Notes on a minibinder against a Dreissena polymorpha HYR domain protein

The target was a HYR domain-containing protein from Dreissena polymorpha, possibly a single domain of it.

Target sequence: MTDVTPPMYAECPSLLVFYADKSHDFTTVNWQEPLHSDNAGLAGTVARQVRGPSPGTVVQVGEYTVVYQAWDSENNTSNCEIQLAVKR

The starting design was a helical minibinder of 66 residues: SDPAADKQALDYYMKYQPLAENGKLTKRDLREFKRKMEKILPKVSEELRKSYEVIYRNLARRARPD

The two are predicted to dock like this:
Amino acid sequence: MTDVTPPMYAECPSLLVFYADKSHDFTTVNWQEPLHSDNAGLAGTVARQVRGPSPGTVVQVGEYTVVYQAWDSENNTSNCEIQLAVKR
Amino acid sequence: SDPAADKQALDYYMKYQPLAENGKLTKRDLREFKRKMEKILPKVSEELRKSYEVIYRNLARRARPD
Repeated sequence: MTDVTPPMYAECPSLLVFYADKSHDFTTVNWQEPLHSDNAGLAGTVARQVRGPSPGTVVQVGEYTVVYQAWDSENNTSNCEIQLAVKR
Repeated sequence: SDPAADKQALDYYMKYQPLAENGKLTKRDLREFKRKMEKILPKVSEELRKSYEVIYRNLARRARPD
């Protein structure tokens, strides 16, 4: 059975929210980076962050778009877009 | 930590990361970023020092030749 579906992410949240410390306008953000799998069960695709703040970094209060992009062996691509908010 | 040094570190992070994201960060820019950060790292919070290690590594992967 052949699968032509683009790579899928196992964990692609639509929104992540973090809160800054009362004493300053930033905080360290962290999350588990998305995994993906091919419906055909084939490994060999890689997801990479291509936009936005990275896990383990300090981020100021604001709104950001985090994007991961994956390519499979058929040159299909897919994006996992996560809205990231750091609030007061 | 020194609040002015913390603010300065955050300002550097906000300046250099978009350059890398847009494909415009050069190895010269990375050297300048490192030089500027090294002057203030002893004064910044541990949280900001840990963030620097991650950010530097990310920038280094994306820096273009001069």

The site on the target comprised strand residues F26, T28, R48, V50, R51, G56 to Q60 and Y64, plus the loop from G52 to P55. All structures and effects on binding described here were computed, and none was measured at the bench. Each step mutated the incumbent, the best binder design up to that point.

1. E21D+S51A was far inferior to the starting design by the score. Binder E21, on helix 1, had rested against target R51 and hydrogen-bonded to the backbone of target G52. Binder S51, on helix 3, had lain against target T57 and V58, bonding to the latter's backbone. The variant could not be placed reliably. Losing the serine hydroxyl was a plausible cause, but this step did not separate the mutations.

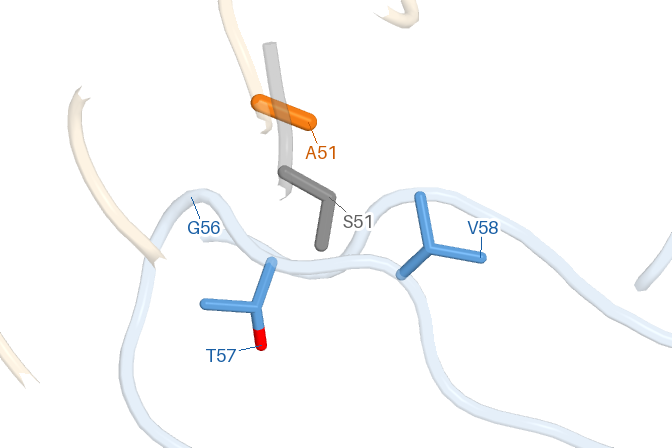
S51A beside target G56, T57 and V58, with the old side chain gray, the new one orange and target residues blue. Only one of the repeated predictions is pictured each time, with dashes for its possible hydrogen bonds; a bond that most other predictions lack is treated as absent in the text.

2. K7R+E47K was predicted to diminish binding sharply. Binder K7 had had no consistent partner, whereas E47 had hydrogen-bonded to target T28, backbone included, and touched target V58. No dependable pose remained. Lysine cannot accept hydrogen bonds as a carboxylate does, which made E47K the likelier, though unproven, culprit.

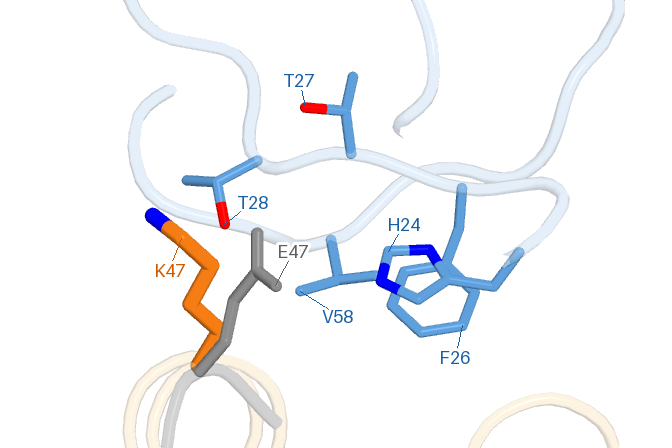
E47K, overlaid on the earlier pose, near target F26, T28 and V58.

3. With N58S, the modelled interaction became much weaker. Binder N58, on helix 3, had hydrogen-bonded to S54 in the target loop, and the variant's placement was uncertain. Serine may have been too short to serve there.

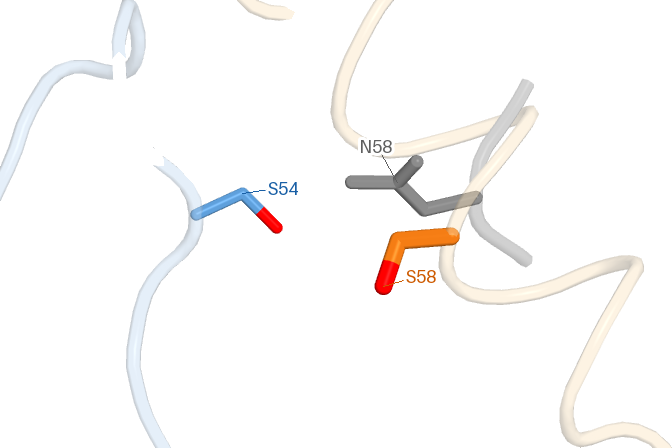
N58S next to target S54.

4. E21D alone was superior by the score and became the incumbent. The shorter acid kept the contacts with target R51 and G52 and added a backbone hydrogen bond to R51, perhaps by drawing helix 1 closer. Binder L10 traded target Q60 for V58, while binder E47 lost its packing and backbone bond at target T28. This result pointed to S51A as the damaging half of step 1.

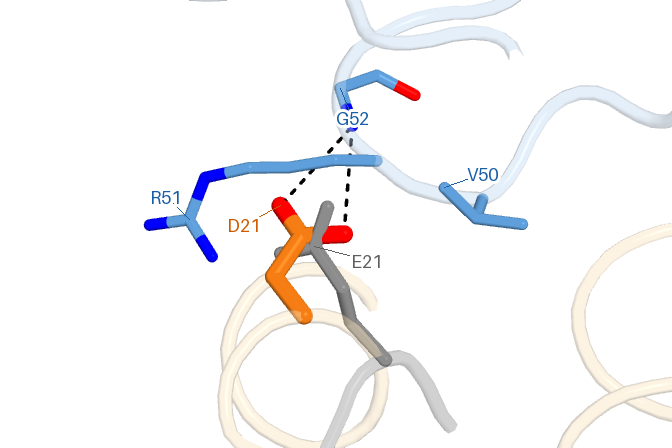
E21D with target V50, R51 and G52.

5. V54T weakened the modelled interaction. Both binder side chains sat against target T57, and the variant even regained contacts from binder E47 to target V58 and binder N58 to target S54. Threonine swaps one of valine's methyls for a hydroxyl, so the position appeared to prefer a nonpolar surface.

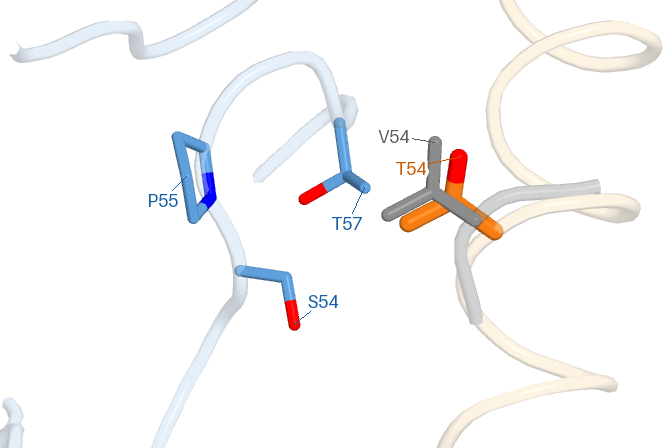
V54T alongside target S54, P55 and T57.

6. S51Q+V54Q scored as far inferior to the incumbent. Both original residues had leaned on target T57, with binder S51 also bonding to the backbone of target V58. The model found no convincing arrangement afterward. Two long polar side chains probably overfilled a close approach, although their shares of the loss were unknown.

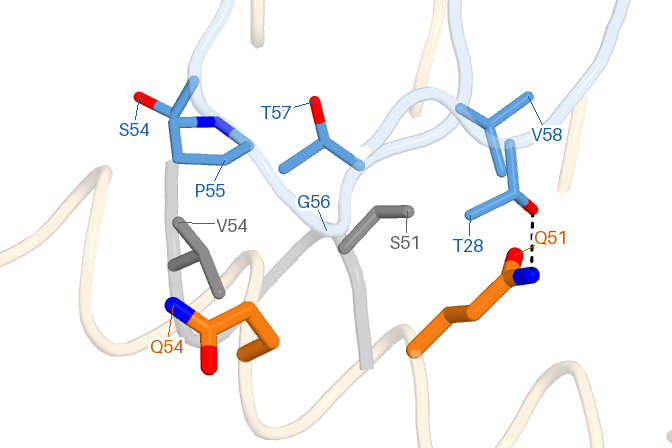
S51Q+V54Q with target T28 and the stretch from S54 to V58.

7. For L10Y, predicted binding diminished greatly. Binder L10, on helix 1, had nestled against the hydrophobic target pair F26 and V58, and the tyrosine variant had no trustworthy pose. Its larger, rigid ring and polar tip may not have fitted the space.

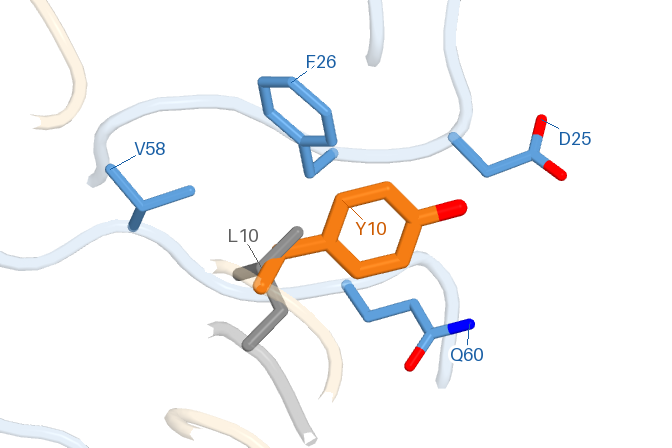
L10Y among target D25, F26, V58 and Q60.

8. I55Q left the score essentially unchanged, and the incumbent stayed. Either residue only grazed target T57, which suggested a peripheral position able to take a polar group. Contacts reappeared from binder L10, E47 and N58 to target Q60, V58 and S54, respectively, without a net benefit.

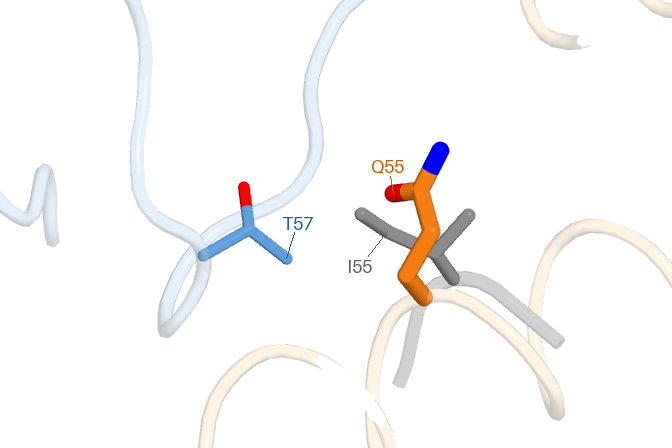
I55Q beside target T57.

9. S51D+R61E made the modelled interaction far weaker. Binder R61 had been near target R48, so reversing its charge could have relieved repulsion, yet the complex could no longer be modelled with confidence. Aspartate at binder position 51 could not donate a hydrogen bond to the backbone of target V58 as serine could. That cost may have dominated, but R61E was never tested alone.

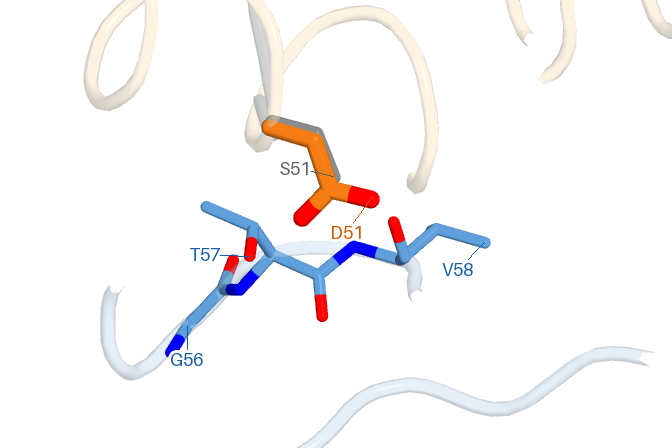
S51D, superimposed on the earlier pose, with target G56, T57 and V58.

10. Q17F proved far inferior by the score. Binder Q17 had brushed target G52 and P53, and phenylalanine pressed more fully on P53. However, binder L10 lost target V58, and binder D21 lost its backbone bond to target R51. The ring seemed to gain local contact at the expense of how helix 1 sat.

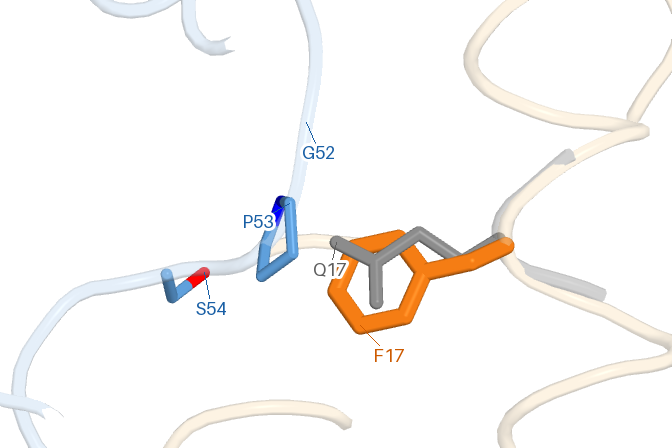
Q17F at target loop residues G52, P53 and S54.

11. Q17H was predicted to diminish binding. Histidine skimmed target G52 and P53, as glutamine had, and also S54, while binder N58 recovered its bond to that serine. The contacts did not explain the decline.

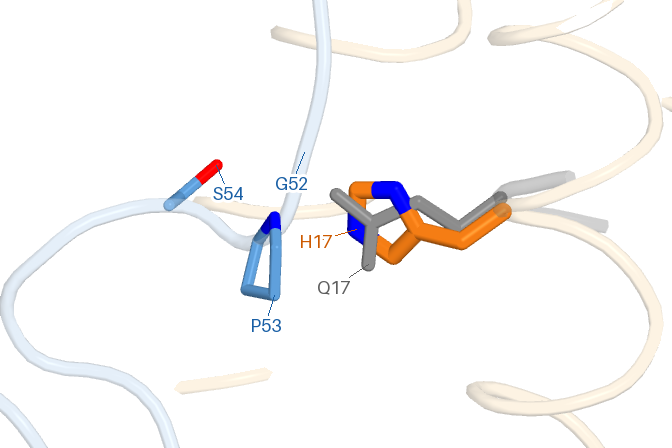
Q17H facing target G52, P53 and S54.

12. After L48E+R62F, the modelled interaction was much weaker. Binder L48 had covered target V58, and binder R62 had hydrogen-bonded to the backbone of target V50. No reliable pose emerged. Either placing a charge against valine or removing arginine's hydrogen-bond donors could have been responsible.

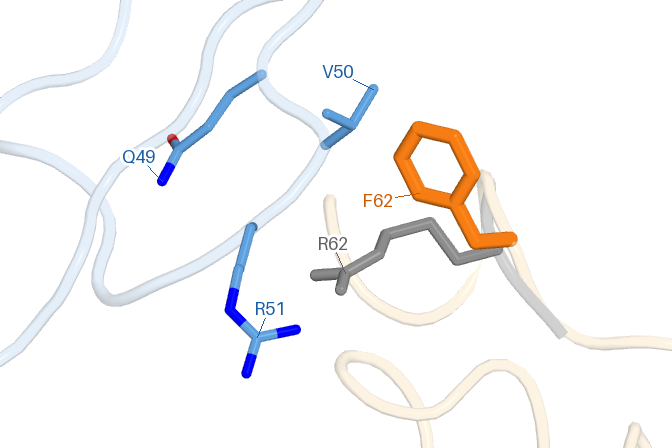
R62F, laid onto the earlier pose, near target Q49, V50 and R51.

13. E47F+N58D was greatly inferior by the score. Binder E47 had hydrogen-bonded to target T28, whereas binder N58 had only faintly touched target Q49 and S54. The variant's position on the target was unresolved. Phenylalanine could not reproduce glutamate's bond, but the pair alone could not assign the loss.

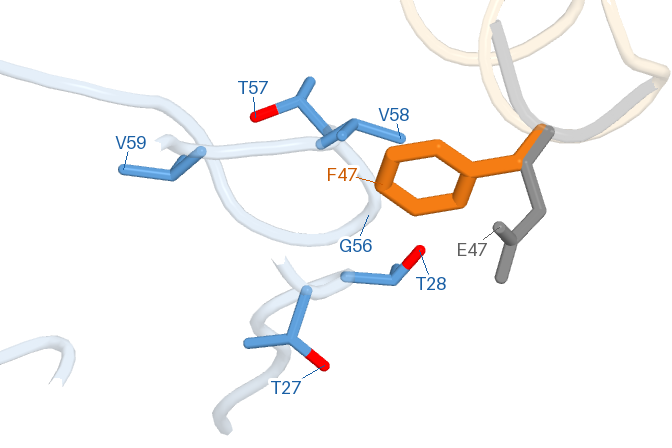
E47F, overlaid on the earlier pose, with target T27, T28 and G56 to V59.

14. V54M sharply diminished predicted binding. Methionine met target T57 just as valine had, so the contacts offered no explanation. Possibly a long, flexible chain suited this spot less well than a compact, branched one.

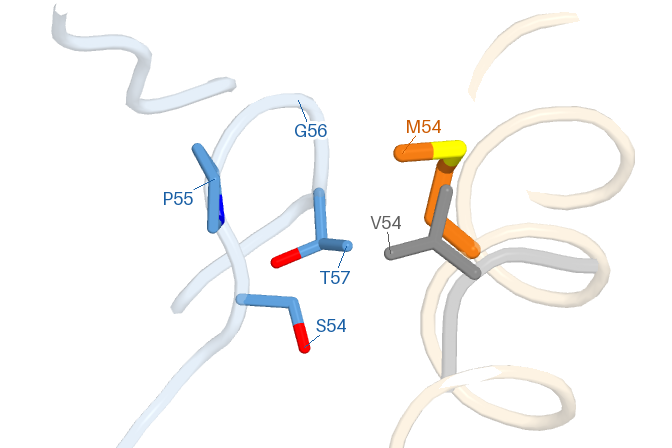
V54M against target S54, P55, G56 and T57.

15. With S51E, the design was far inferior by the score. Serine's fit against target T57 and its bond to the backbone of target V58 gave way to an uncertain pose. Together with the alanine, glutamine and aspartate variants, this suggested a need for both small size and a hydroxyl.

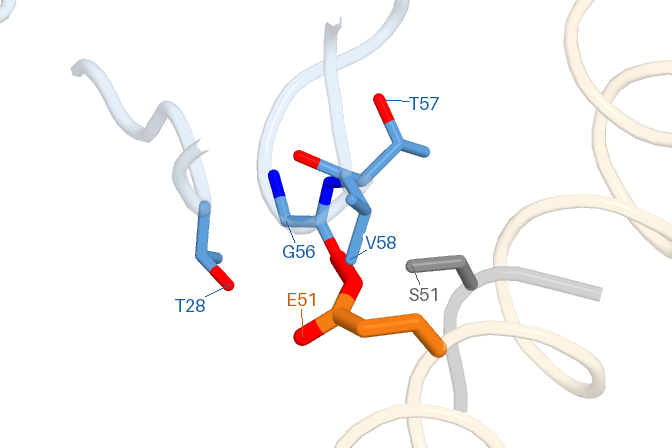
S51E near target T28, G56, T57 and V58.

16. N58D alone was predicted to boost binding and joined E21D in the incumbent. Asparagine had lightly touched target Q49 and S54, and aspartate grazed only S54, so direct contacts did not account for the gain. Unlike serine, aspartate kept asparagine's length, and its charge may have suited a target face bearing R48 and R51. The result implicated E47F in step 13.

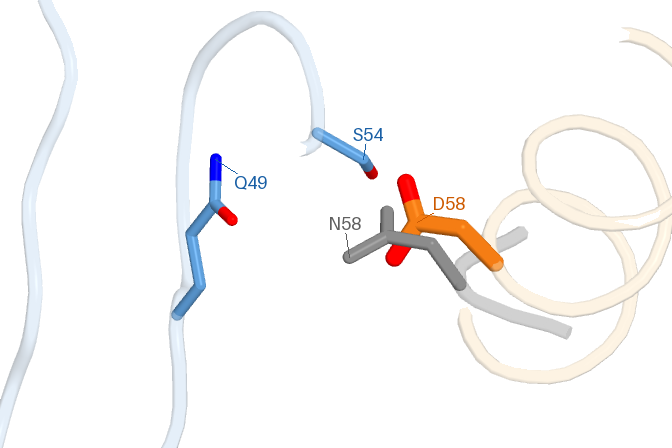
N58D with target Q49 and S54.

17. Q17M left the modelled interaction far weaker than the new incumbent's. Binder Q17 had made only glancing contact with target P53, yet the variant could not be confidently placed. So slight a contact explained little, though the heavier losses with methionine and phenylalanine than with histidine hinted that polarity mattered.

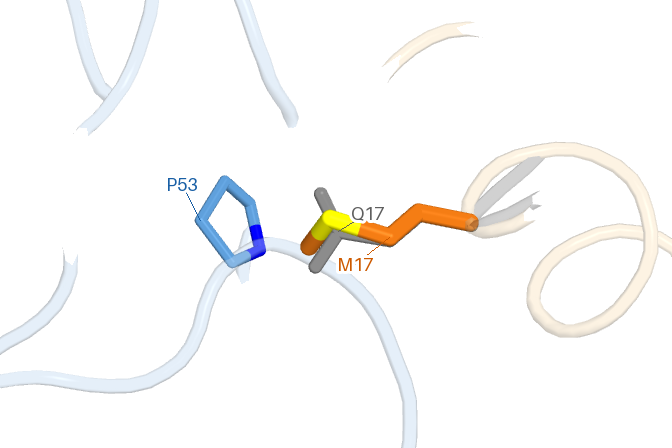
Q17M, superimposed on the earlier pose, beside target P53.

18. D6E came out inferior by the score. Binder D6 had lacked a stable target contact, while the longer glutamate just reached target F26, and binder Q17 gained a bond to the backbone of target G52. Bringing a carboxylate toward an aromatic surface may have outweighed that bond.

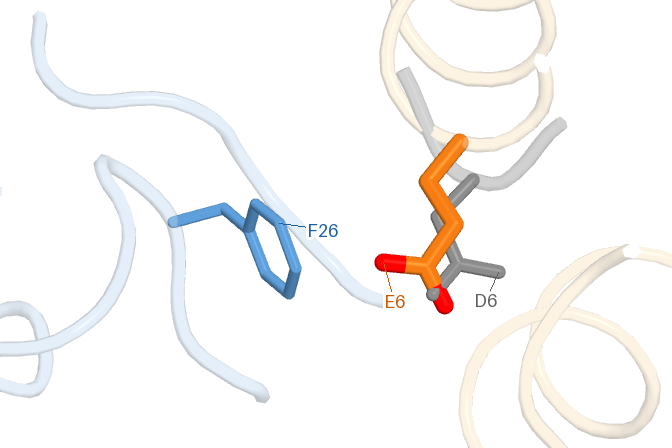
D6E near target F26.

19. L48F+V54I strengthened the modelled interaction and was kept. Binder F48 retained leucine's contact with target V58 and also reached target F26. Binder I54 retained target T57 and added target G56. Both apparently extended the nonpolar packing, with isoleucine preserving the branching that methionine lacked, but neither could be credited separately.

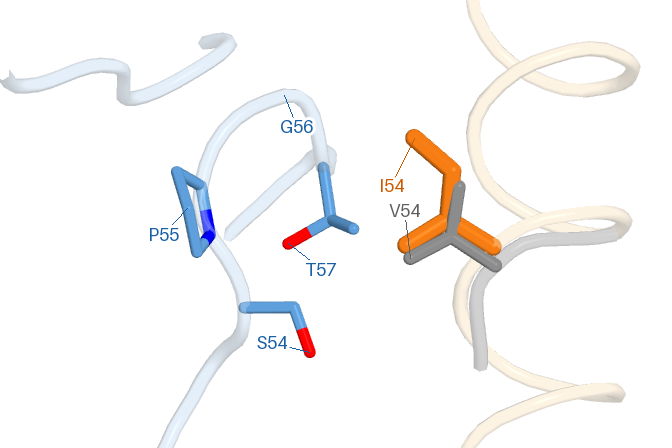
V54I alongside target S54, P55, G56 and T57.

The best design overall carried E21D+L48F+V54I+N58D. It was far superior to the start by the score, and its interface was predicted with confidence.

Final sequence: SDPAADKQALDYYMKYQPLADNGKLTKRDLREFKRKMEKILPKVSEEFRKSYEIIYRDLARRARPD

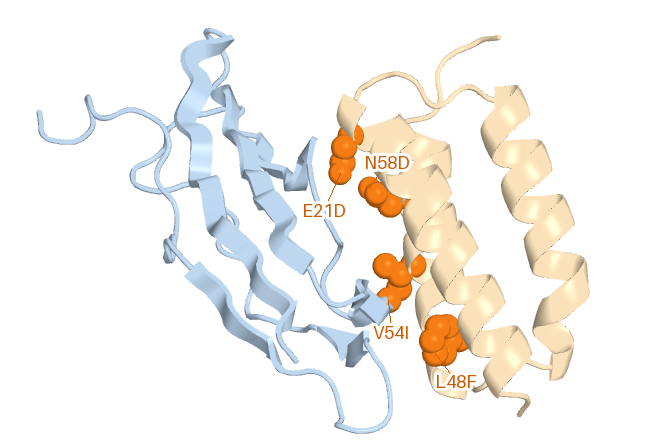
The whole final complex, with the target pale blue, the binder pale orange and side chains that differ from the start as orange spheres.

On binder helix 3, the predictions favored serine at position 51, lying against target T57 and bonding to the backbone of target V58. Every variant that replaced it fared far worse. Around it they favored a branched, nonpolar residue at 54 over target G56 and T57, a hydrophobe such as phenylalanine at 48 against target F26 and V58, and glutamate at 47 bonding to target T28. Aspartate was preferred at binder position 58, while 55 tolerated glutamine.

On binder helix 1, the favored arrangement had L10 against target F26 and Q60, binder M14 also against Q60, and aspartate at 21 engaging target R51 and G52. The predictions argued against tyrosine at binder position 10, rings or methionine at 17, a longer acid at 6, threonine or methionine at 54, serine at 58 and, less directly, phenylalanine or lysine at 47. Added contact alone was not enough: the predictions favored snug nonpolar packing around short polar residues that bonded to the target's backbone.